User: What chemical problem does this site on the DUF1902 domain-containing protein from Streptosporangiaceae pose for an antibody Fv?

Target: MTAHRLTFKVTRSRALDTGEDVWVALAVGAPGSVSGESLAELVEEVEAVKHFCLGLPKETPVSVEYVYELPGLPQDVLTSYRRERAHLDESARAIAVRLREAGLSERDSAMLLDVPESRTDLLERSA

Starting Fv: VH: QVQLVESGPGRVKPSQTLSLTCTVSGDSISKNRRIWNWIRQPAGKELEWIGRIFANGFPQYNPSLKSRVTISVDRSKNEFSLTLNSVTAADTAVYFCGRFVPQKGIDYWGQGTLVTVSS VL: AIQMTQSPSTLSASVGDRVTITCRASQDVYKYLAWYQQKPGKAPKLLIYDADSLESGVPTRFSGSGSGTEFTLTISSLQPDDFASYYCQQYRRQVTFGRGTKVEIK

Predicted structure:
Amino acid sequence: MTAHRLTFKVTRSRALDTGEDVWVALAVGAPGSVSGESLAELVEEVEAVKHFCLGLPKETPVSVEYVYELPGLPQDVLTSYRRERAHLDESARAIAVRLREAGLSERDSAMLLDVPESRTDLLERSA
Amino acid sequence: QVQLVESGPGRVKPSQTLSLTCTVSGDSISKNRRIWNWIRQPAGKELEWIGRIFANGFPQYNPSLKSRVTISVDRSKNEFSLTLNSVTAADTAVYFCGRFVPQKGIDYWGQGTLVTVSS
Amino acid sequence: AIQMTQSPSTLSASVGDRVTITCRASQDVYKYLAWYQQKPGKAPKLLIYDADSLESGVPTRFSGSGSGTEFTLTISSLQPDDFASYYCQQYRRQVTFGRGTKVEIK
């Protein structure tokens, strides 16, 4: 079982026909490019074409890595922030498990963890 | 309604450069999931893929033609073009442009333009 | 490059016949295969994509099947409008067309 990886380099650019600022993703080492007005739209477009870019069947698992290149923001600053947030989220999930085993509601658990109830990714146990 | 129209000279002398333009209407050349193709067909013969260009301007070429072929875009005119260098009589064909959608194939074709290579 | 072998090169048939055209890829193309119809002096028209998906506006007598390296186009009951040339095309890696099958009136 081979893990398939595809990297997209993501930049802000000016659309050549309209002059509007857009997000652009360029596949690294494979053909393929997409654009979007938002990062959410860009990610949807990448997910729609990732198998085509690699010449793989649609059911094949493909891990997409994004490398953001923004003027005035070094890549390691954003990476460090994301790593620290992931660590904090992992701790919150571990505590939420213990609170759930103690019989607390998600609402009370959210209050103890000082997180919004909307953070169901932290408060609910994944199967 | 999407339309593709090929244009360019109908006759080119041997050893010269063939240049064609595909004008796109009813769609934008810069839209996502659009890949723009050139295909040719000599009289009574098979379809031959020449190459394509992705929305970001990244081209791919048929290996048999790669040394002589350039495909490019002019986004201000909503057009993409084909240049084929050092032509011979073997390059005489009907040339088509086409819109490819990655999970659908070439769904719109131009009507084709005949290019004859002769003295 | 992925080679596409299409057979037969010419097929004679009568209106109402069931017609089957085959296409073989030299490498696995999964379901990244399309079929086109071309009439003399006209551009090709897309019939089938993803090996077995019917393009909008194409009559249901056309169907495609196969995956990997072996594919078929079937016309269940040939109509007068169906006398034409048919091409398969892989799009897993770059683009390669089959050599075509001419369907002629018997």

Advisor: The site spans strands, loops and helical surface, mixing hydrophobic side chains, charges and exposed backbone. A binder must cover nonpolar surface while giving buried polar groups partners to replace water. The binding effects and structures described here come from prediction, not measurement. Numbering is sequential along each chain, and the template is the best design so far.

User: What does heavy-chain N32Y + light-chain Y91M do?

Advisor: N32 in CDR-H1 touches target V34, S35 and E45 and hydrogen-bonds to the S35 backbone; Y91 in CDR-L3 grazes target F52. The variant is predicted to be neutral, so the template stays. The new tyrosine keeps V34 and S35 but loses E45 and the hydrogen bond, while methionine remains peripheral.

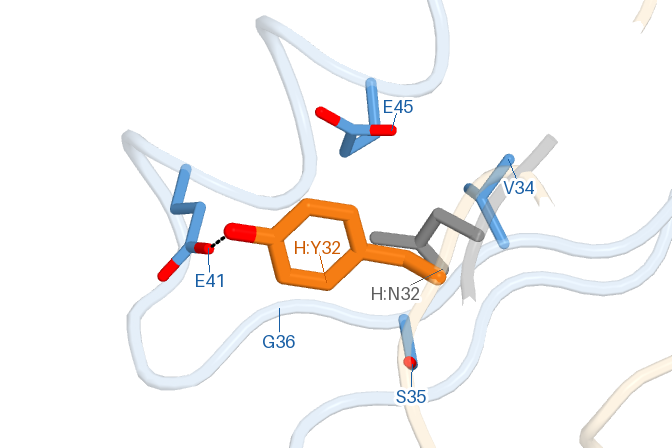
Heavy-chain N32Y, with the old side chain gray, the new one orange, and target residues including V34, S35 and E45 blue. Here and below, any dashes link polar atoms that lie close in one sampled model; the text counts only contacts that most of the models share.

User: And heavy-chain N32T + light-chain Y32T?

Advisor: The asparagine bonds to target S35, while Y32 in CDR-L1 rests against target G55 and L56, hydrogen-bonding to the L56 backbone. Computed binding goes down. The variant cannot be placed reliably, so contacts offer no explanation.

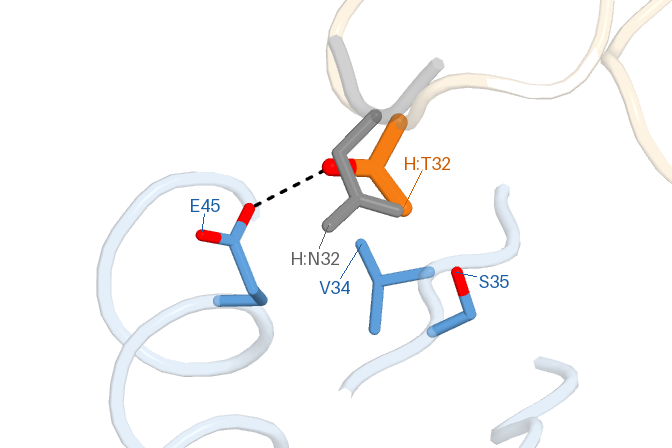
Heavy-chain N32T beside target V34, S35 and E45.

User: What about heavy-chain I35L?

Advisor: I35 in CDR-H1 lies against target F52. This replacement is predicted to be beneficial and enters the template. Leucine still meets F52, and its different branching may fit the ring better. Elsewhere, heavy-chain F54 gains target S33, heavy-chain R33 loses target V49, and light-chain Y30 loses target G55 and L56.

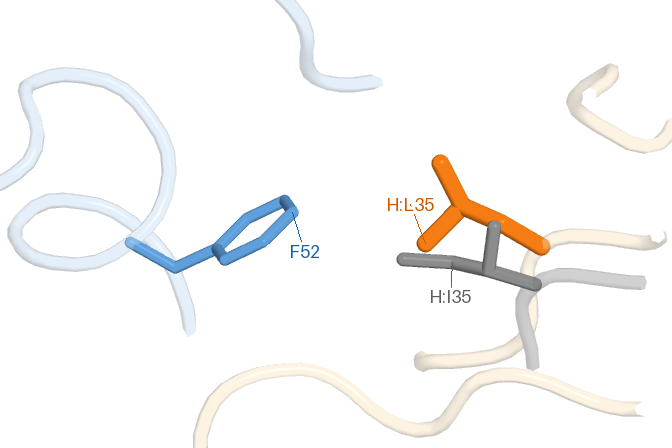
Heavy-chain I35L beside target F52.

User: How does heavy-chain F54W fare?

Advisor: F54 in CDR-H2 covers target P31, G32 and S33. The variant comes out ahead in the prediction and becomes the template. Tryptophan keeps those contacts and adds target F52, so its larger ring probably helps by bridging loop and helix. Heavy-chain R33 also gains target A48, and light-chain Y32 gains target F52 and a hydrogen bond to the H51 backbone.

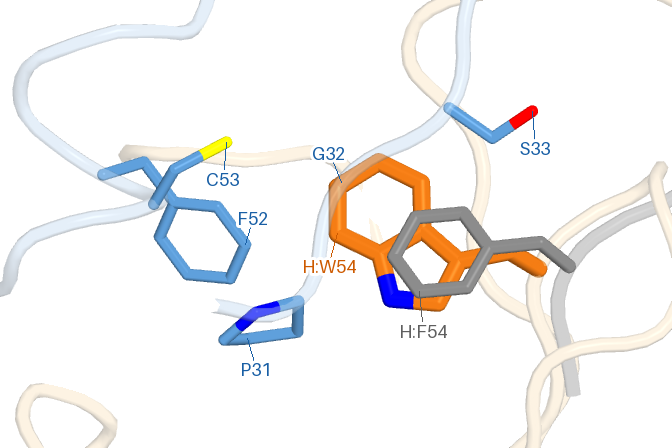
Heavy-chain F54W with target P31, G32, S33 and F52.

User: What happens with heavy-chain W54Y + light-chain Y32F?

Advisor: W54 forms that bridge, and Y32 bonds to the target backbone at H51 and L56. The pair underperforms in silico. Both positions lose target F52, and phenylalanine, lacking a hydroxyl, makes neither bond. The salt bridge from light-chain D50 to target K58 also disappears. Any of these losses could contribute.

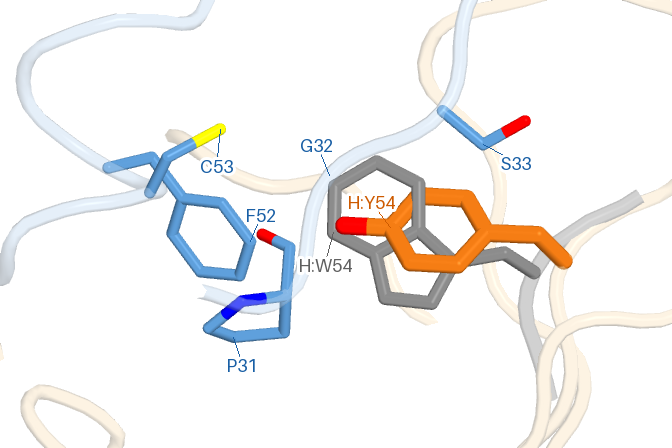
Heavy-chain W54Y with target P31, G32, S33 and F52.

User: And heavy-chain N56D + light-chain R92E?

Advisor: N56 in CDR-H2 hydrogen-bonds to target S33, and R92 in CDR-L3 to the backbone of target G55. Computed binding goes down sharply, and no dependable bound structure emerges. Both replacements make the binder more negative, and glutamate cannot donate a hydrogen bond as arginine does, but these are only possible causes.

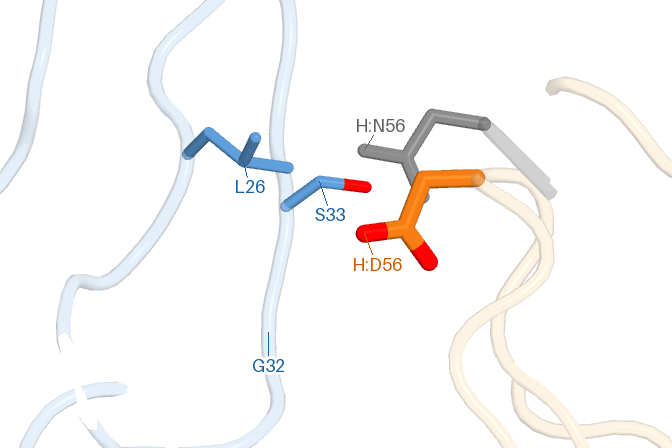
Heavy-chain N56D near target L26, G32 and S33.

User: What about heavy-chain N56V + F100Y?

Advisor: N56 bonds to target S33, and F100 in CDR-H3 sits against target F52. The combination is predicted to diminish binding. Both new residues touch the same partners, but valine forms no hydrogen bond, and heavy-chain W54 loses target S33. Poorer pairing with that serine may matter, although the added tyrosine hydroxyl could too.

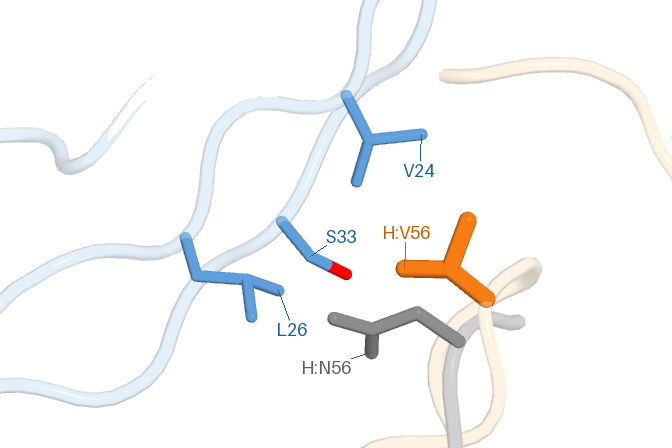
Heavy-chain N56V near target V24, L26 and S33.

User: How about heavy-chain N32L + light-chain R92K?

Advisor: The old residues hydrogen-bond to the target backbone at S35 and G55, respectively. This variant comes out far behind in the prediction, with its placement uncertain. Leucine has no polar side-chain group, and lysine keeps arginine's charge without its geometry, so both bonds may suffer.

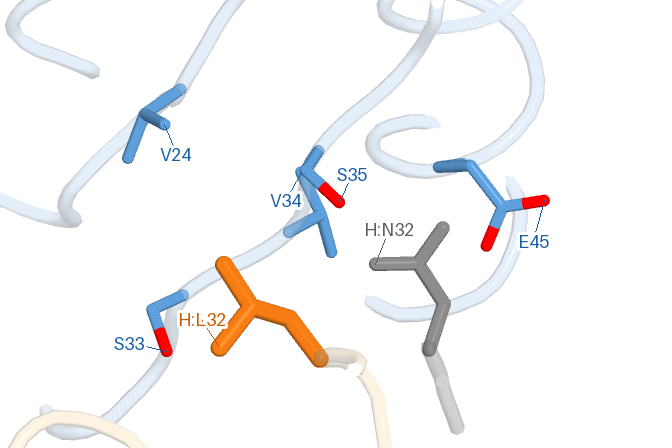
Heavy-chain N32L beside target V34, S35 and E45.

User: What does light-chain Y30N + D50S do?

Advisor: Y30 in CDR-L1 touches target P57, and D50 in CDR-L2 pairs with target K58. The variant is predicted to be deleterious. Asparagine still meets P57, but serine finds no stable partner. Heavy-chain W54 loses target P31, and light-chain R93 loses its bond to the backbone of target L54, so the cost may extend beyond the missing salt bridge.

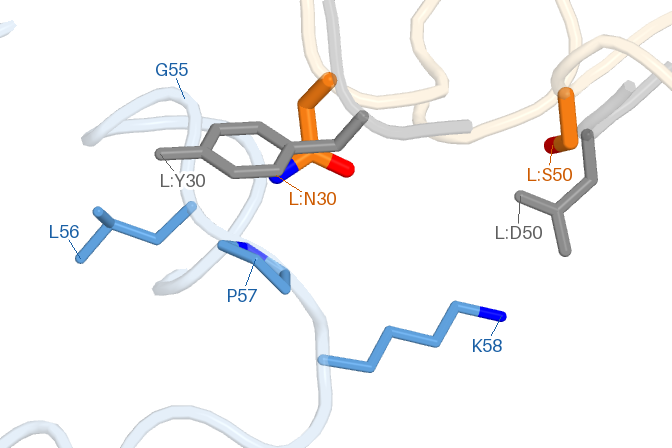
Light-chain Y30N + D50S with target P57 and K58.

User: And heavy-chain N56E + Q103Y?

Advisor: N56 bonds to target S33, while Q103 in CDR-H3 touches target K58. The pair is predicted to boost binding, and both replacements join the template. Glutamate reaches target V24, S33 and S35, hydrogen-bonding to S35. Tyrosine lies against target V49, H51, F52 and K58 and bonds to the backbone of A48, H51 and F52. Together these apparently outweigh light-chain Y32 losing target H51 and F52, and light-chain D50 losing its salt bridge.

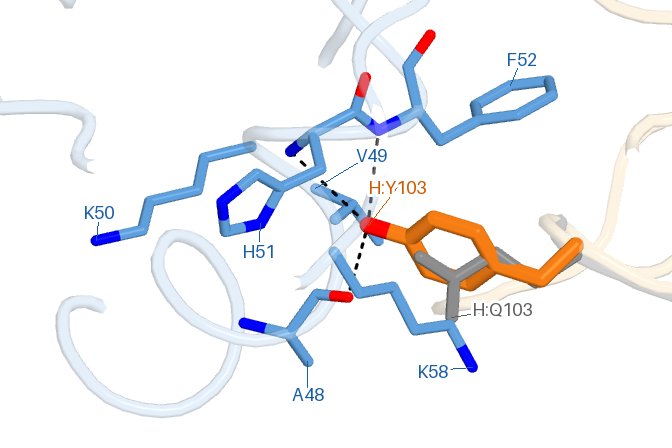
Heavy-chain Q103Y among target A48, V49, H51, F52 and K58.

User: What happens with heavy-chain F58T?

Advisor: F58 in CDR-H2 rests on target L26 and S33. Computed binding holds about level, and the template is unchanged. Threonine only skims that surface, heavy-chain W54 gains target C53, and light-chain R93 loses its bond to target L54. The ring seems dispensable here.

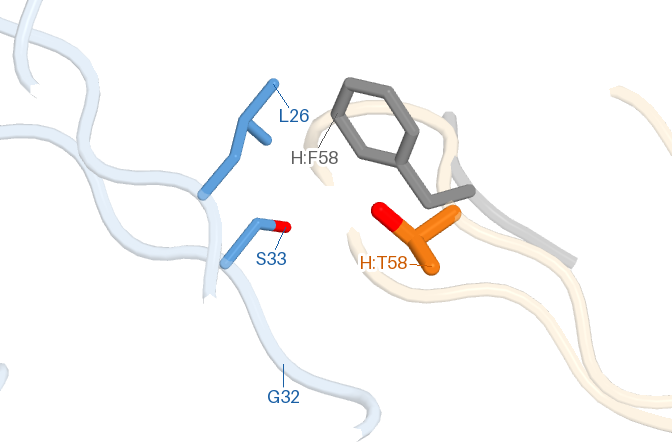
Heavy-chain F58T near target L26, G32 and S33.

User: And light-chain Y30R?

Advisor: Y30 lies against target P57. The replacement underperforms in silico. Arginine also touches P57, so the contacts do not explain the drop. Repulsion from neighboring target K58 is one possibility.

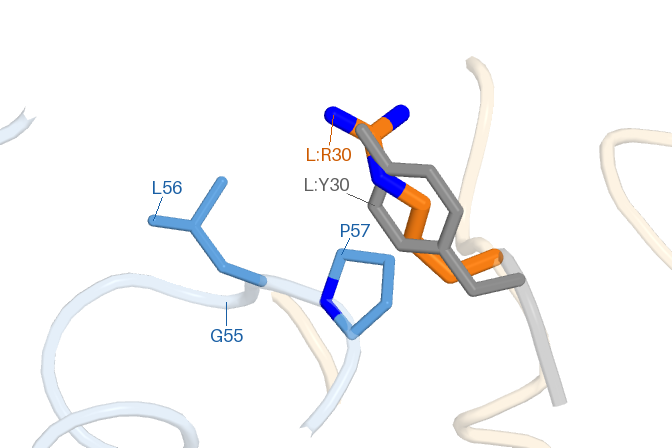
Light-chain Y30R beside target G55, L56 and P57.

User: How does heavy-chain F58Y + light-chain Y32R fare?

Advisor: F58 touches target L26 and S33, and Y32 covers target G55 and L56. The variant comes out behind in the prediction. The new tyrosine meets target L26, P31 and G32 and bonds to the A27 backbone. Arginine keeps the L56 backbone bond but not the ring's packing, and heavy-chain E56 loses its bond to target S35. Those losses may outweigh the gains.

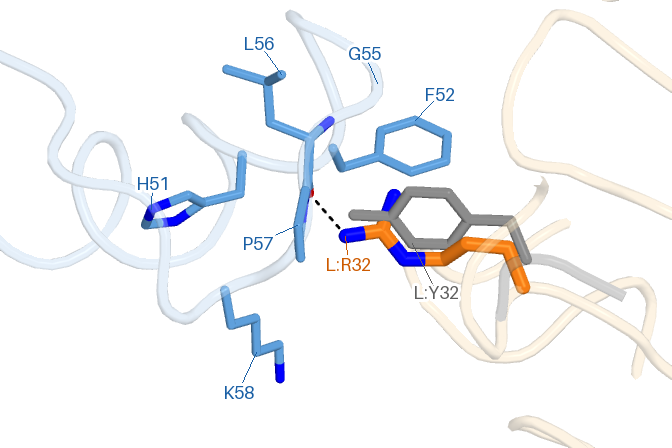
Light-chain Y32R near target G55, L56 and K58.

User: What about heavy-chain F58S + light-chain R92Y?

Advisor: F58 contacts target L26 and S33; R92 bonds to target G55. The pair is predicted to be deleterious. Serine bonds to the backbone of target G32, and tyrosine preserves the G55 bond. Heavy-chain E56 trades its bond to target S35 for one to S33, and light-chain Y32 loses target G55. These shifts or the lost charge may be responsible.

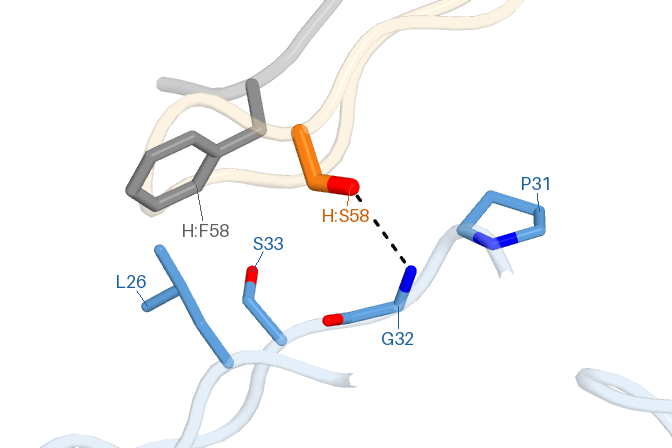
Heavy-chain F58S near target L26, G32 and S33.

User: And heavy-chain F58T + F100L?

Advisor: F58 meets target L26 and S33, and F100 meets target F52. The variant performs about the same in silico and is not carried forward. Threonine makes little contact, while leucine still reaches F52, suggesting that an aliphatic side chain can serve there.

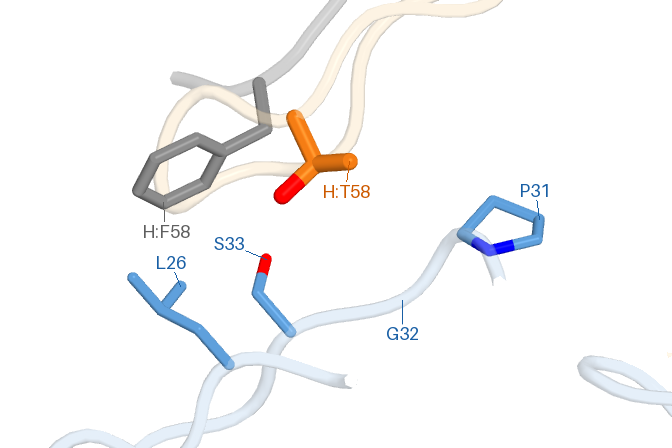
Heavy-chain F58T with target L26, P31, G32 and S33.

User: What does heavy-chain W54F + Y103Q do?

Advisor: W54 spans target P31, G32, S33 and F52, and Y103 lies along the target helix. Restoring the starting residues is predicted to diminish binding greatly. Phenylalanine retains only target P31 and G32, and glutamine only target K58. Both lose the helix, which probably explains the fall, though their shares cannot be separated.

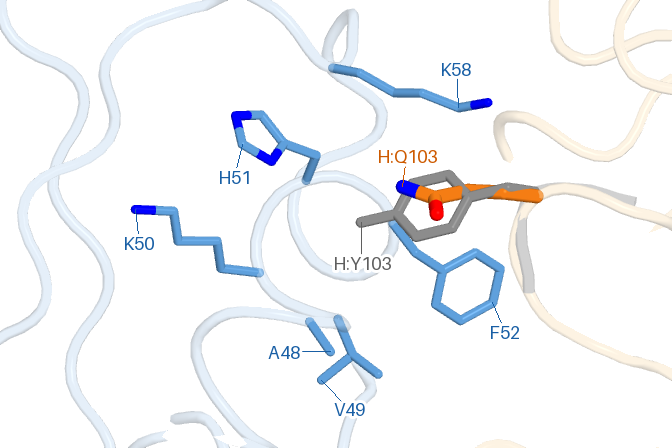
Heavy-chain Y103Q among target A48, H51, F52 and K58.

User: How about heavy-chain F100V + light-chain Y30D?

Advisor: F100 touches target F52, and Y30 touches target P57. The pair is predicted to be neutral, leaving the template in place. Valine only brushes F52, and aspartate keeps P57. Gains elsewhere, including a bond from light-chain Y32 to the backbone of target H51, may compensate.

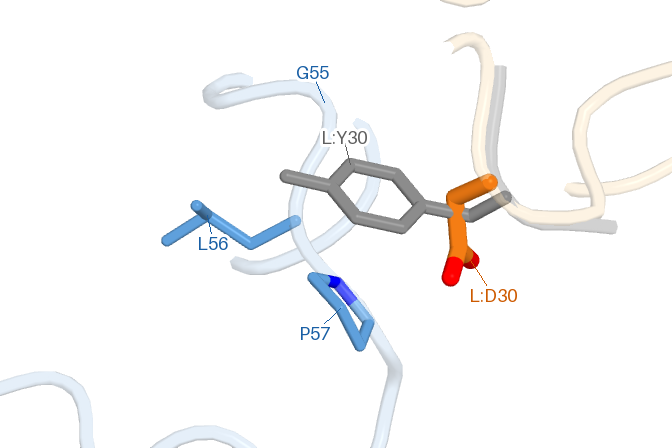
Light-chain Y30D beside target G55, L56 and P57.

User: Which design is best overall, and what does this target want?

Advisor: Heavy-chain I35L + F54W + N56E + Q103Y, with the light chain unchanged, comes out far ahead of the start in the prediction. Its interface is modelled with moderate confidence.

Final Fv: VH: QVQLVESGPGRVKPSQTLSLTCTVSGDSISKNRRLWNWIRQPAGKELEWIGRIWAEGFPQYNPSLKSRVTISVDRSKNEFSLTLNSVTAADTAVYFCGRFVPYKGIDYWGQGTLVTVSS VL: AIQMTQSPSTLSASVGDRVTITCRASQDVYKYLAWYQQKPGKAPKLLIYDADSLESGVPTRFSGSGSGTEFTLTISSLQPDDFASYYCQQYRRQVTFGRGTKVEIK

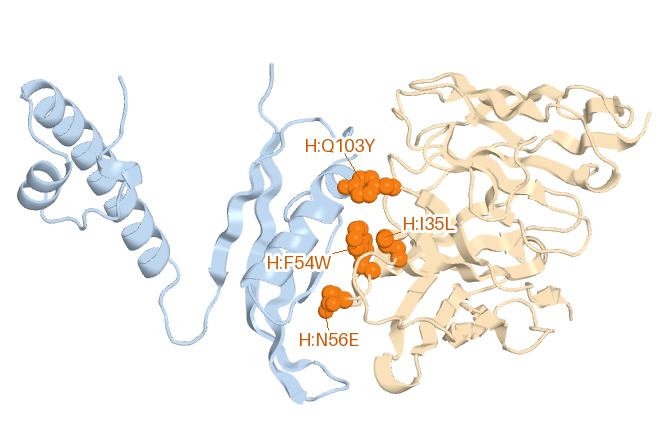
The final complex, with the target pale blue, the binder pale orange and the changed side chains as orange spheres.

The predictions favor surrounding target F52 with hydrophobic heavy-chain residues: L35, P102, and a W54 large enough to bridge to the target's P31 loop. They also favor heavy-chain E56 and Y103 together, a long polar side chain reaching the target strand and a hydroxyl-bearing ring engaging the helix.

Around this core, they favor keeping partners for the target backbone: heavy-chain N32 for S35, light-chain Y32 for L56, and light-chain R92 for G55. That evidence comes from paired replacements, and one pair loses the N32 bond without evident cost. Heavy-chain F58 and F100 appear to tolerate some smaller residues.

The predictions argue against shrinking heavy-chain W54 and Y103 together, placing arginine at light-chain position 30, and replacing two backbone-bonding residues at once.